The target is a leucine-binding, DNA-binding transcriptional dual regulator from Hyphomicrobiales.

Target sequence: MPKLDPMDRRILRELQRDGAIRNDALAEKVGLSPSPTLRRVRALEEAGYVRSYVALLNPDRLGLGVRVLVELRLTVQDRTTLDRFEKQVTAIPEVIECMTVLGDWDYVLTVVARDIEDYQRILLDRIAKLPGVANYKSTLVVREVKRSTELPV

Starting minibinder sequence: GQRIEVEIEFSGDMTEEEERAKEQQFMDQFESNGGTIDAAFQVLADVLKYVRQNPGIDAKVSLTIINDPNQ

In silico complex, binder last:
Amino acid sequence: MPKLDPMDRRILRELQRDGAIRNDALAEKVGLSPSPTLRRVRALEEAGYVRSYVALLNPDRLGLGVRVLVELRLTVQDRTTLDRFEKQVTAIPEVIECMTVLGDWDYVLTVVARDIEDYQRILLDRIAKLPGVANYKSTLVVREVKRSTELPV
Amino acid sequence: GQRIEVEIEFSGDMTEEEERAKEQQFMDQFESNGGTIDAAFQVLADVLKYVRQNPGIDAKVSLTIINDPNQ
């Protein structure tokens, strides 16, 4: 895996801001000609520094006006139950994040929904029926002060 | 059985007395509607609407559902 030099770091910073940037525009921003810029981008991609290129959609424009943090406590945590839980939770499209945590709760989910009524349906019809779920806490995201996909480089 | 807990904390452009009064207003709404799951979701919806209509006011709102098979 190649070491990141300052030019590689500048390239990564620009790519995080605009993954659709054309190579000639990227080269201009970082102070290189297009050919060495492209070679560096390709090397960074092959080395795995760039995980993927995706569009980030605006939830408000899609009518997804509610975001909820959901904490789940499971009664039984044997391997079979956890495997079924994780398979089923990852199949719920409105669950956009699911991670294990340490503490009083076992999993934390991020759920997007159209409104509170839609969230209630998702919670009660899907999430509450996941294998092993006993307790669940919904914390409504009222205001997003910062949400970034950028990593410090 | 099932136990339902609603927690509401206001902050921002409010005095402490205004925060407590508003929090109590929504909790009274929850309880007067029977303290049911539907009542809890209605409170979540109403608090979200209130905060969105009042710039400068923030809230922390959560709903906990505890399933106790021994109840």

All structures and outcomes here come from computation, not from experiment.

## Step 1

D58N+A59E ranks lower than the starting design, which remains the incumbent. On the binder's second strand, Asp58 forms a salt bridge with target Arg143, whereas neutral Asn58 makes only a hydrogen bond. Glu59 meets target Val142 more fully than alanine does, but binder Asn67 loses its backbone hydrogen bond to target Asn135. The lost charge pairing is a plausible cause, though neither swap is tested alone.

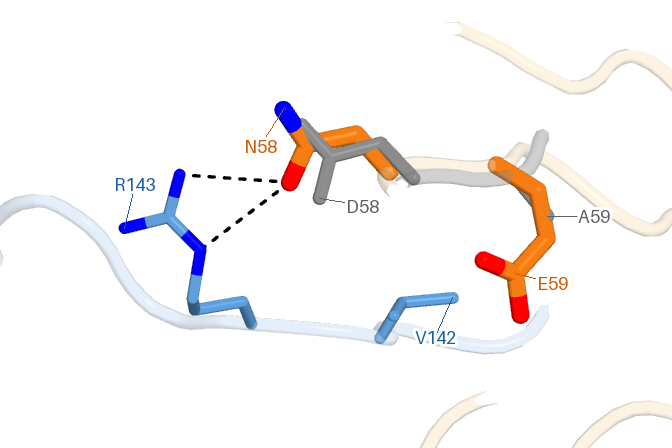
D58N+A59E is shown near Val142 and Arg143, with old side chains in gray, new ones in orange and target residues in blue. Dashes in these pictures mark polar contacts in a single prediction; a bond that most other predictions lack is treated as absent in the text.

## Step 2

F41Y+N67L is predicted to destabilize the complex severely. Phe41, on the binder's second helix, lies against target Ile116, Tyr119, Gln120 and Leu123. Tyrosine loses Leu123, and binder Leu48 loses target Ile116. On the strand, Leu67 keeps the backbone pairing with target Ala134 but gives up asparagine's side-chain hydrogen bond to that residue and the backbone bond to Asn135. Either a hydroxyl in a largely nonpolar patch or the missing bonds could be responsible.

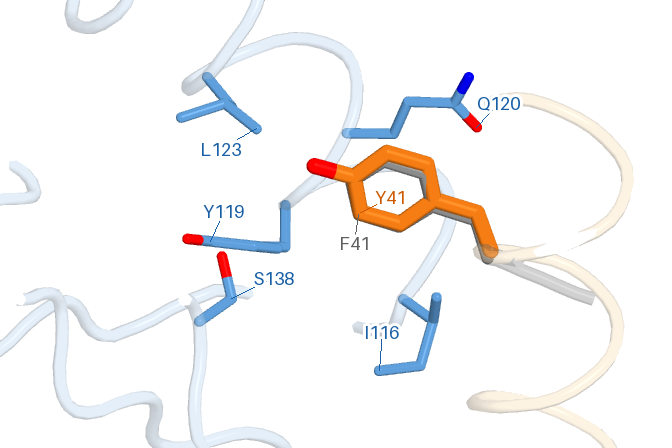
F41Y is shown with target Ile116, Tyr119, Gln120, Leu123 and Ser138.

## Step 3

F41M ranks level with the incumbent and is not kept. Flexible, nonpolar methionine holds target Ile116, Tyr119 and Gln120, so an aromatic ring appears unnecessary. The contact with target Leu123 and that between binder Leu48 and target Ile116 vanish here too, which suggests that these losses alone do not explain step 2.

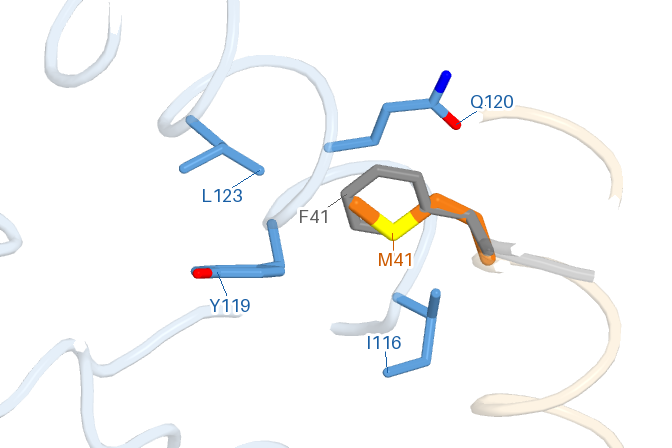
F41M is shown with target Ile116, Tyr119, Gln120 and Leu123.

## Step 4

A45K is neither superior nor inferior by the score, and the incumbent stands. Lysine preserves this helix position's contact with target Ile116 and adds a salt bridge to target Glu117. The new pairing may only repay the cost of shedding water and immobilizing a long side chain.

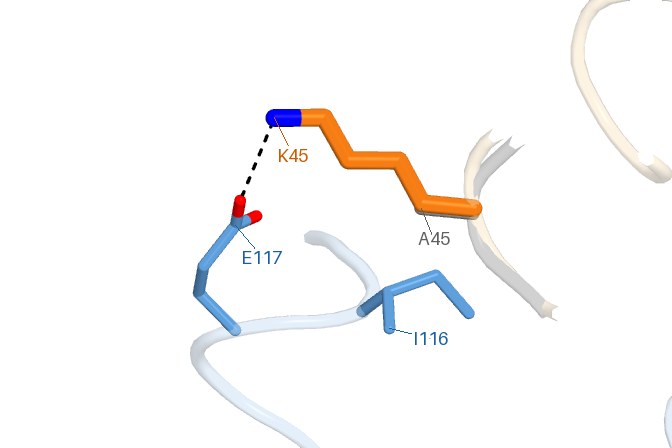
A45K is shown with target Ile116 and Glu117.

## Step 5

E7D+I65R leaves the ranking essentially unchanged and is set aside. Glu7, on the binder's first strand, only grazes target Lys137, and the shorter aspartate has no lasting contact. Like isoleucine, binder Arg65 pairs through its backbone with target Tyr136 and rests against it, probably using its nonpolar stem. It also hydrogen-bonds to the backbone of target Ala134, without a net benefit for the pair.

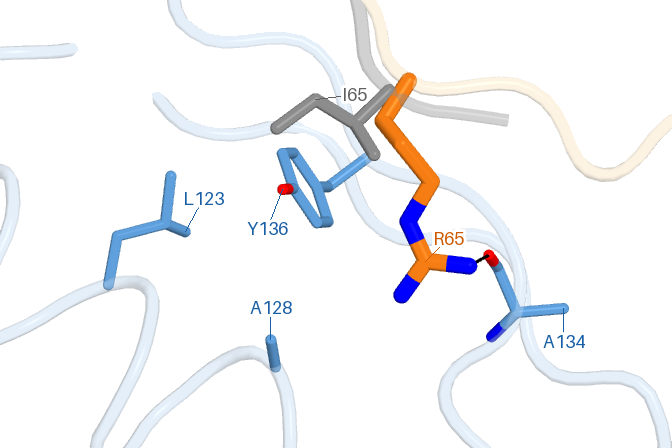
I65R is shown with target Leu123, Ala128, Ala134 and Tyr136.

## Step 6

F41L+L48M ranks far below the incumbent. Binder Leu41 reaches the same target residues as methionine in step 3, while Met48 keeps target Leu140 but not Ile116. Binder Leu44 also loses Ile116, and a new salt bridge from binder Glu7 to target Lys137 does not rescue the design. A poorer helix fit around Ile116 is possible, but the blame cannot be divided between the swaps.

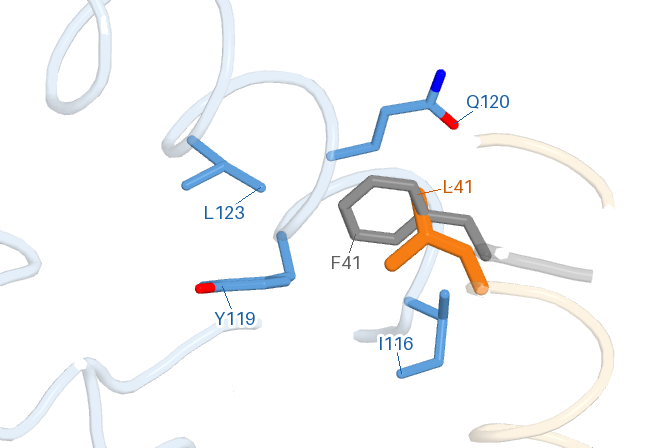
F41L is shown with target Ile116, Tyr119, Gln120 and Leu123.

## Step 7

With S62Q, the predicted stability of the complex stays about the same, so serine is retained. Ser62 on the binder strand touches target Lys137 and Thr139. Glutamine adds a hydrogen bond to Thr139 but leaves Lys137, apparently an even trade.

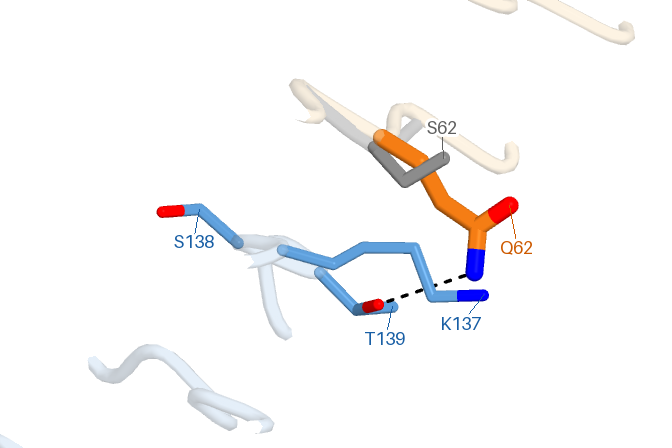
S62Q is shown with target Lys137, Ser138 and Thr139.

## Step 8

I65V is predicted to stabilize the complex and becomes the incumbent. Binder Val65 makes the same backbone pairing and side-chain contact with target Tyr136 as isoleucine, so the contacts do not explain the gain. Valine's compact, β-branched shape suits a strand and may sit more easily here, although the tolerance of arginine in step 5 argues against a simple size limit.

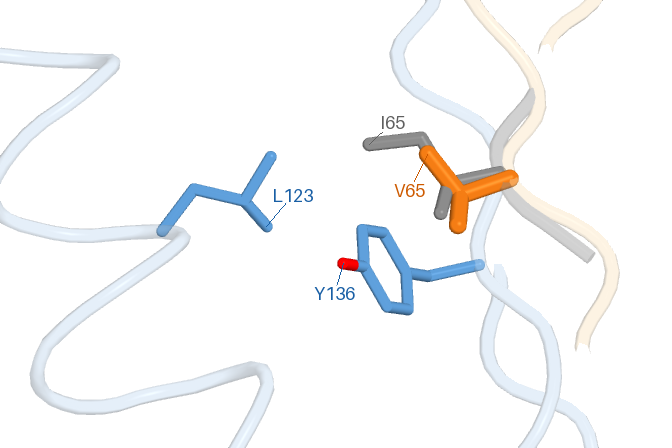
I65V is shown with target Leu123 and Tyr136.

## Step 9

T64V+V65L is inferior by the score and is dropped. Binder Val64 still touches target Lys137, Leu65 keeps its contacts with target Tyr136, and binder Asn67 even picks up a backbone pairing with target Ala134. The contacts thus offer no explanation. Removing threonine's hydroxyl beside a lysine could matter, as could losing β-branching at position 65.

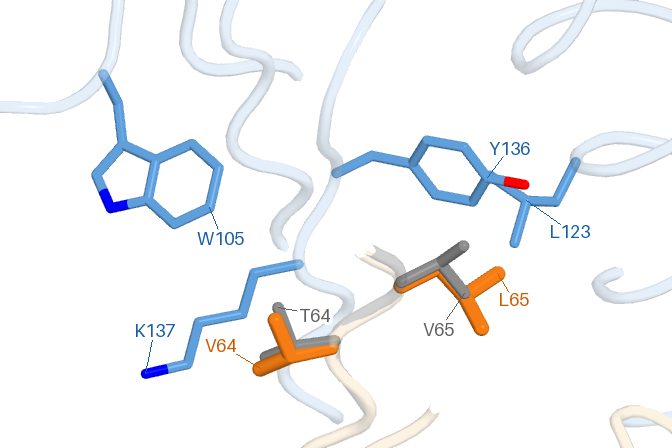
T64V+V65L is shown with target Trp105, Leu123, Tyr136 and Lys137.

## Step 10

For L44N+L63A, the prediction is a strongly destabilized complex, and the incumbent holds. Leu44 on the binder helix lies against target Ile116, whereas polar asparagine leaves it and merely brushes target Leu140. Binder Ala63 preserves the backbone pairing with target Ser138. The visible change is at position 44, where an amide probably suits the hydrocarbon surroundings poorly.

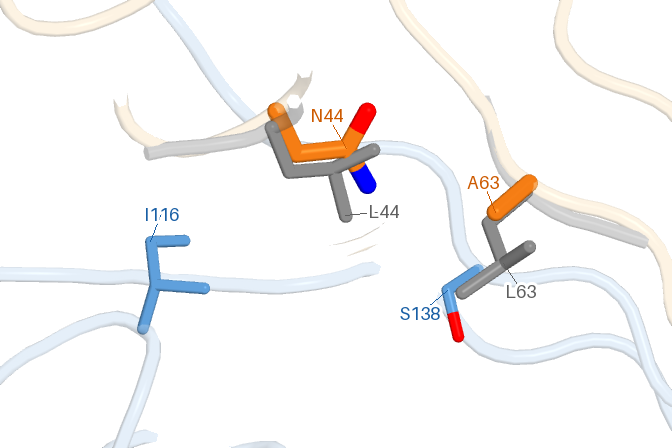
L44N+L63A is shown with target Ile116 and Ser138.

## Step 11

F41E+L44V ranks much lower and is discarded. No reliable bound arrangement emerges, so the new contacts cannot be described. The swaps put a charge where binder Phe41 covers target Ile116, Tyr119, Gln120 and Leu123, and shorten another of Ile116's partners. Burying a carboxylate there would be costly, though its effect is not isolated.

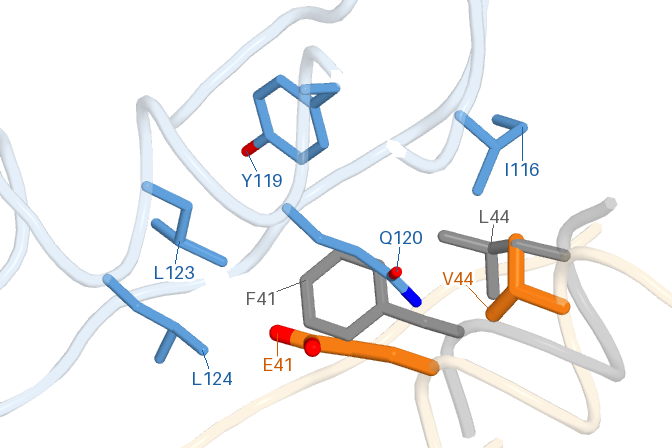
F41E+L44V is shown with target Ile116, Tyr119, Gln120, Leu123 and Leu124.

## Step 12

By the score, V65L+N67A is far inferior to the incumbent, which stays. Binder Leu65 again retains its contacts with target Tyr136. Ala67 keeps the backbone bond to target Asn135 but cannot make asparagine's side-chain hydrogen bond to the backbone of target Ala134. That bond is also missing in step 2, which suggests that it matters, although Leu65 may share the cost.

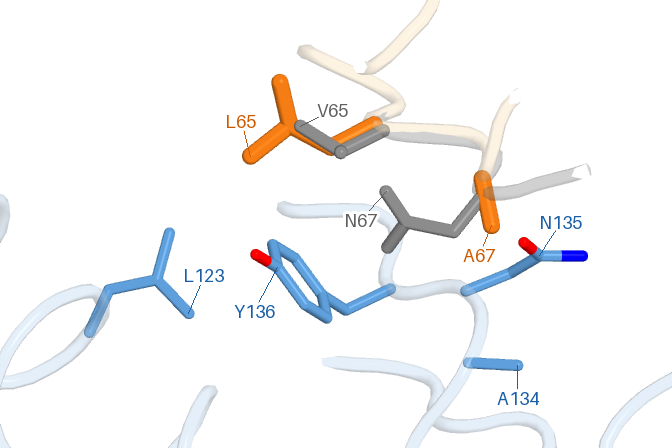
V65L+N67A is shown with target Leu123, Ala134, Asn135 and Tyr136.

## Step 13

F41M+L63A ranks higher and takes over as the incumbent, carrying Val65 with it. Binder Met41 touches target Ile116, Tyr119 and Gln120 but not Leu123, and Ala63 keeps the backbone pairing with target Ser138. Binder Leu44 and Leu48 both lose target Ile116, so added contacts cannot explain the gain.

F41M alone makes no difference in step 3, so the benefit may come from Ala63 or from how the slimmer side chains settle together with Val65. The result also points toward Asn44 as the liability in step 10, and shows that losing Leu44's contact with Ile116 need not be harmful in itself.

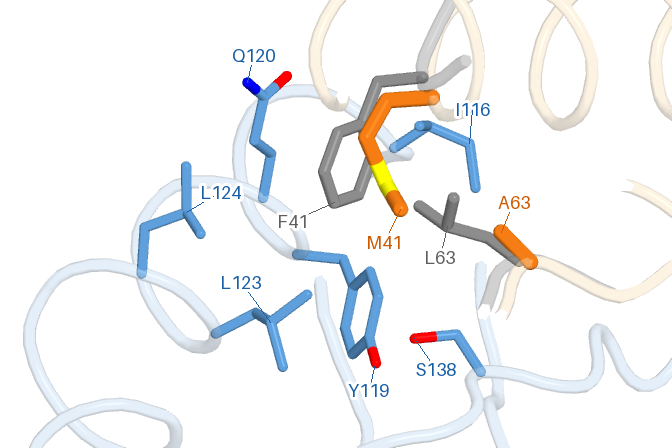
F41M+L63A is shown with target Ile116, Tyr119, Gln120, Leu123, Leu124 and Ser138.

## Step 14

I37V+V61I is predicted to destabilize the complex and is not adopted. Val37 on the binder helix still touches target Leu124, and Ile61 on the strand still pairs with and rests against target Leu140. With the partners unchanged, the cause is unclear, though valine may cover Leu124 less fully or isoleucine may crowd Leu140.

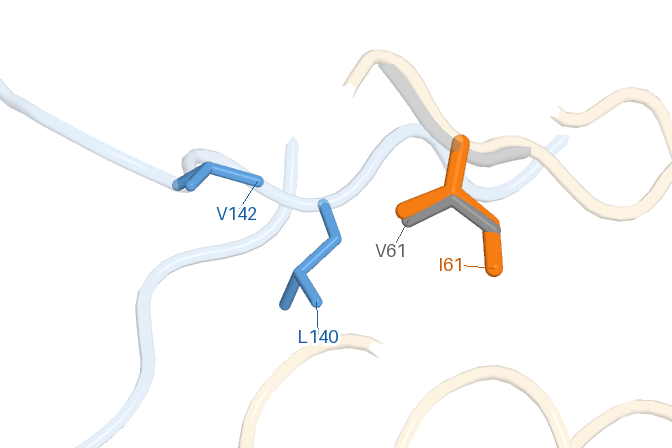
V61I is shown with target Leu140 and Val142.

## Step 15

M27Q+V61I ties with the incumbent and does not replace it. Position 27, on the binder's first helix, has no persistent target contact with either residue, and Ile61 again keeps target Leu140. Binder Glu7 gains a salt bridge to target Lys137, and binder Leu44 regains target Ile116. Since Ile61 is tolerated here, I37V is the likelier cause of the drop in step 14.

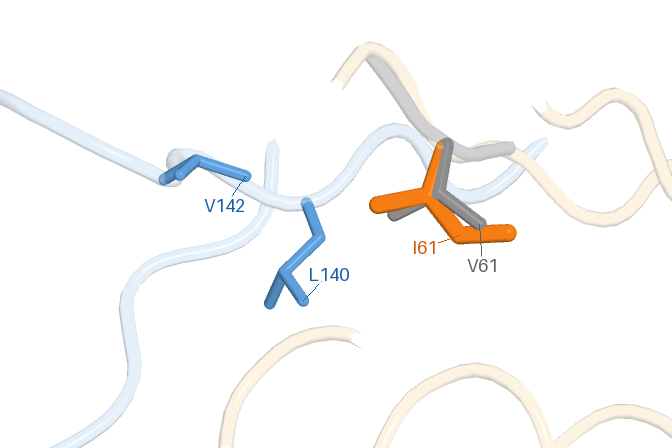
V61I is shown with target Leu140 and Val142.

## Step 16

Y50F has no clear effect on the ranking, so tyrosine stays. Neither ring at this position on the binder's second helix makes lasting contact with the target, which probably makes the hydroxyl dispensable. The salt bridge between binder Glu7 and target Lys137 reappears, again without a net gain.

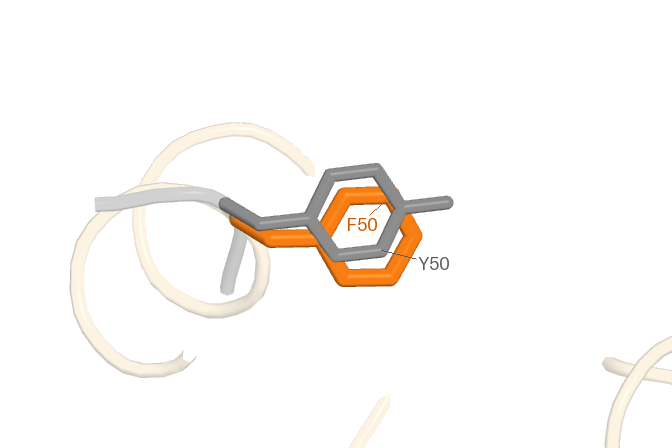
Y50F is shown with no target residue close enough to be drawn.

## The final design and the target's preferences

The best design overall carries F41M+L63A+I65V, ranks higher than the start and has a confidently predicted interface.

Final sequence: GQRIEVEIEFSGDMTEEEERAKEQQFMDQFESNGGTIDAAMQVLADVLKYVRQNPGIDAKVSATVINDPNQ

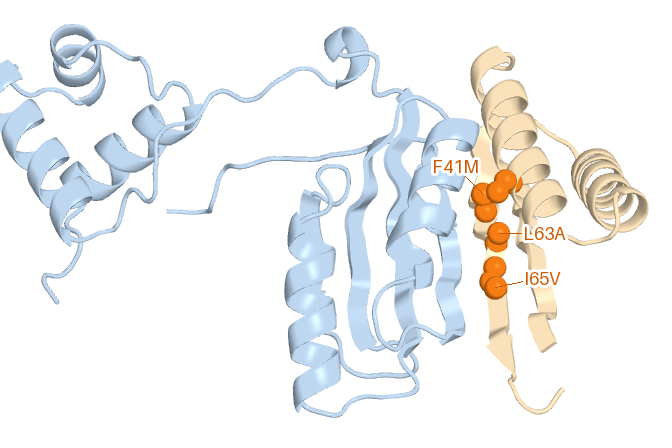
The final complex is shown with the target in pale blue, the binder in pale orange and the side chains that differ from the start as orange spheres.

The predictions favor a binder strand whose positions 61, 63 and 65 pair through the backbone with target Leu140, Ser138 and Tyr136. Valine or isoleucine suits position 61, and alanine suffices at 63 alongside Met41. Valine is preferred at 65, where leucine appears only in lower-ranking pairs. Polar anchors at the strand's ends seem worth keeping: binder Asp58 for target Arg143, and binder Asn67 for the backbone of target Ala134.

On the binder helix, the predictions favor nonpolar side chains: methionine or phenylalanine at 41 against target Ile116, Tyr119 and Gln120, isoleucine at 37 against target Leu124, and leucine at 44 and 48 near target Ile116 and Leu140. Binder Asp38 and Arg52 hydrogen-bond to target Gln120 and the backbone of target Gly65, respectively, but are untested.

Charged or polar residues at binder positions 41 and 44 are best avoided, as is Leu41 with Met48, though all of this evidence comes from paired swaps. Extra polar contacts with target Glu117, Lys137 or Thr139 bring no clear predicted benefit. The modelled gains come instead from slimmer nonpolar side chains that leave the strand pairing in place.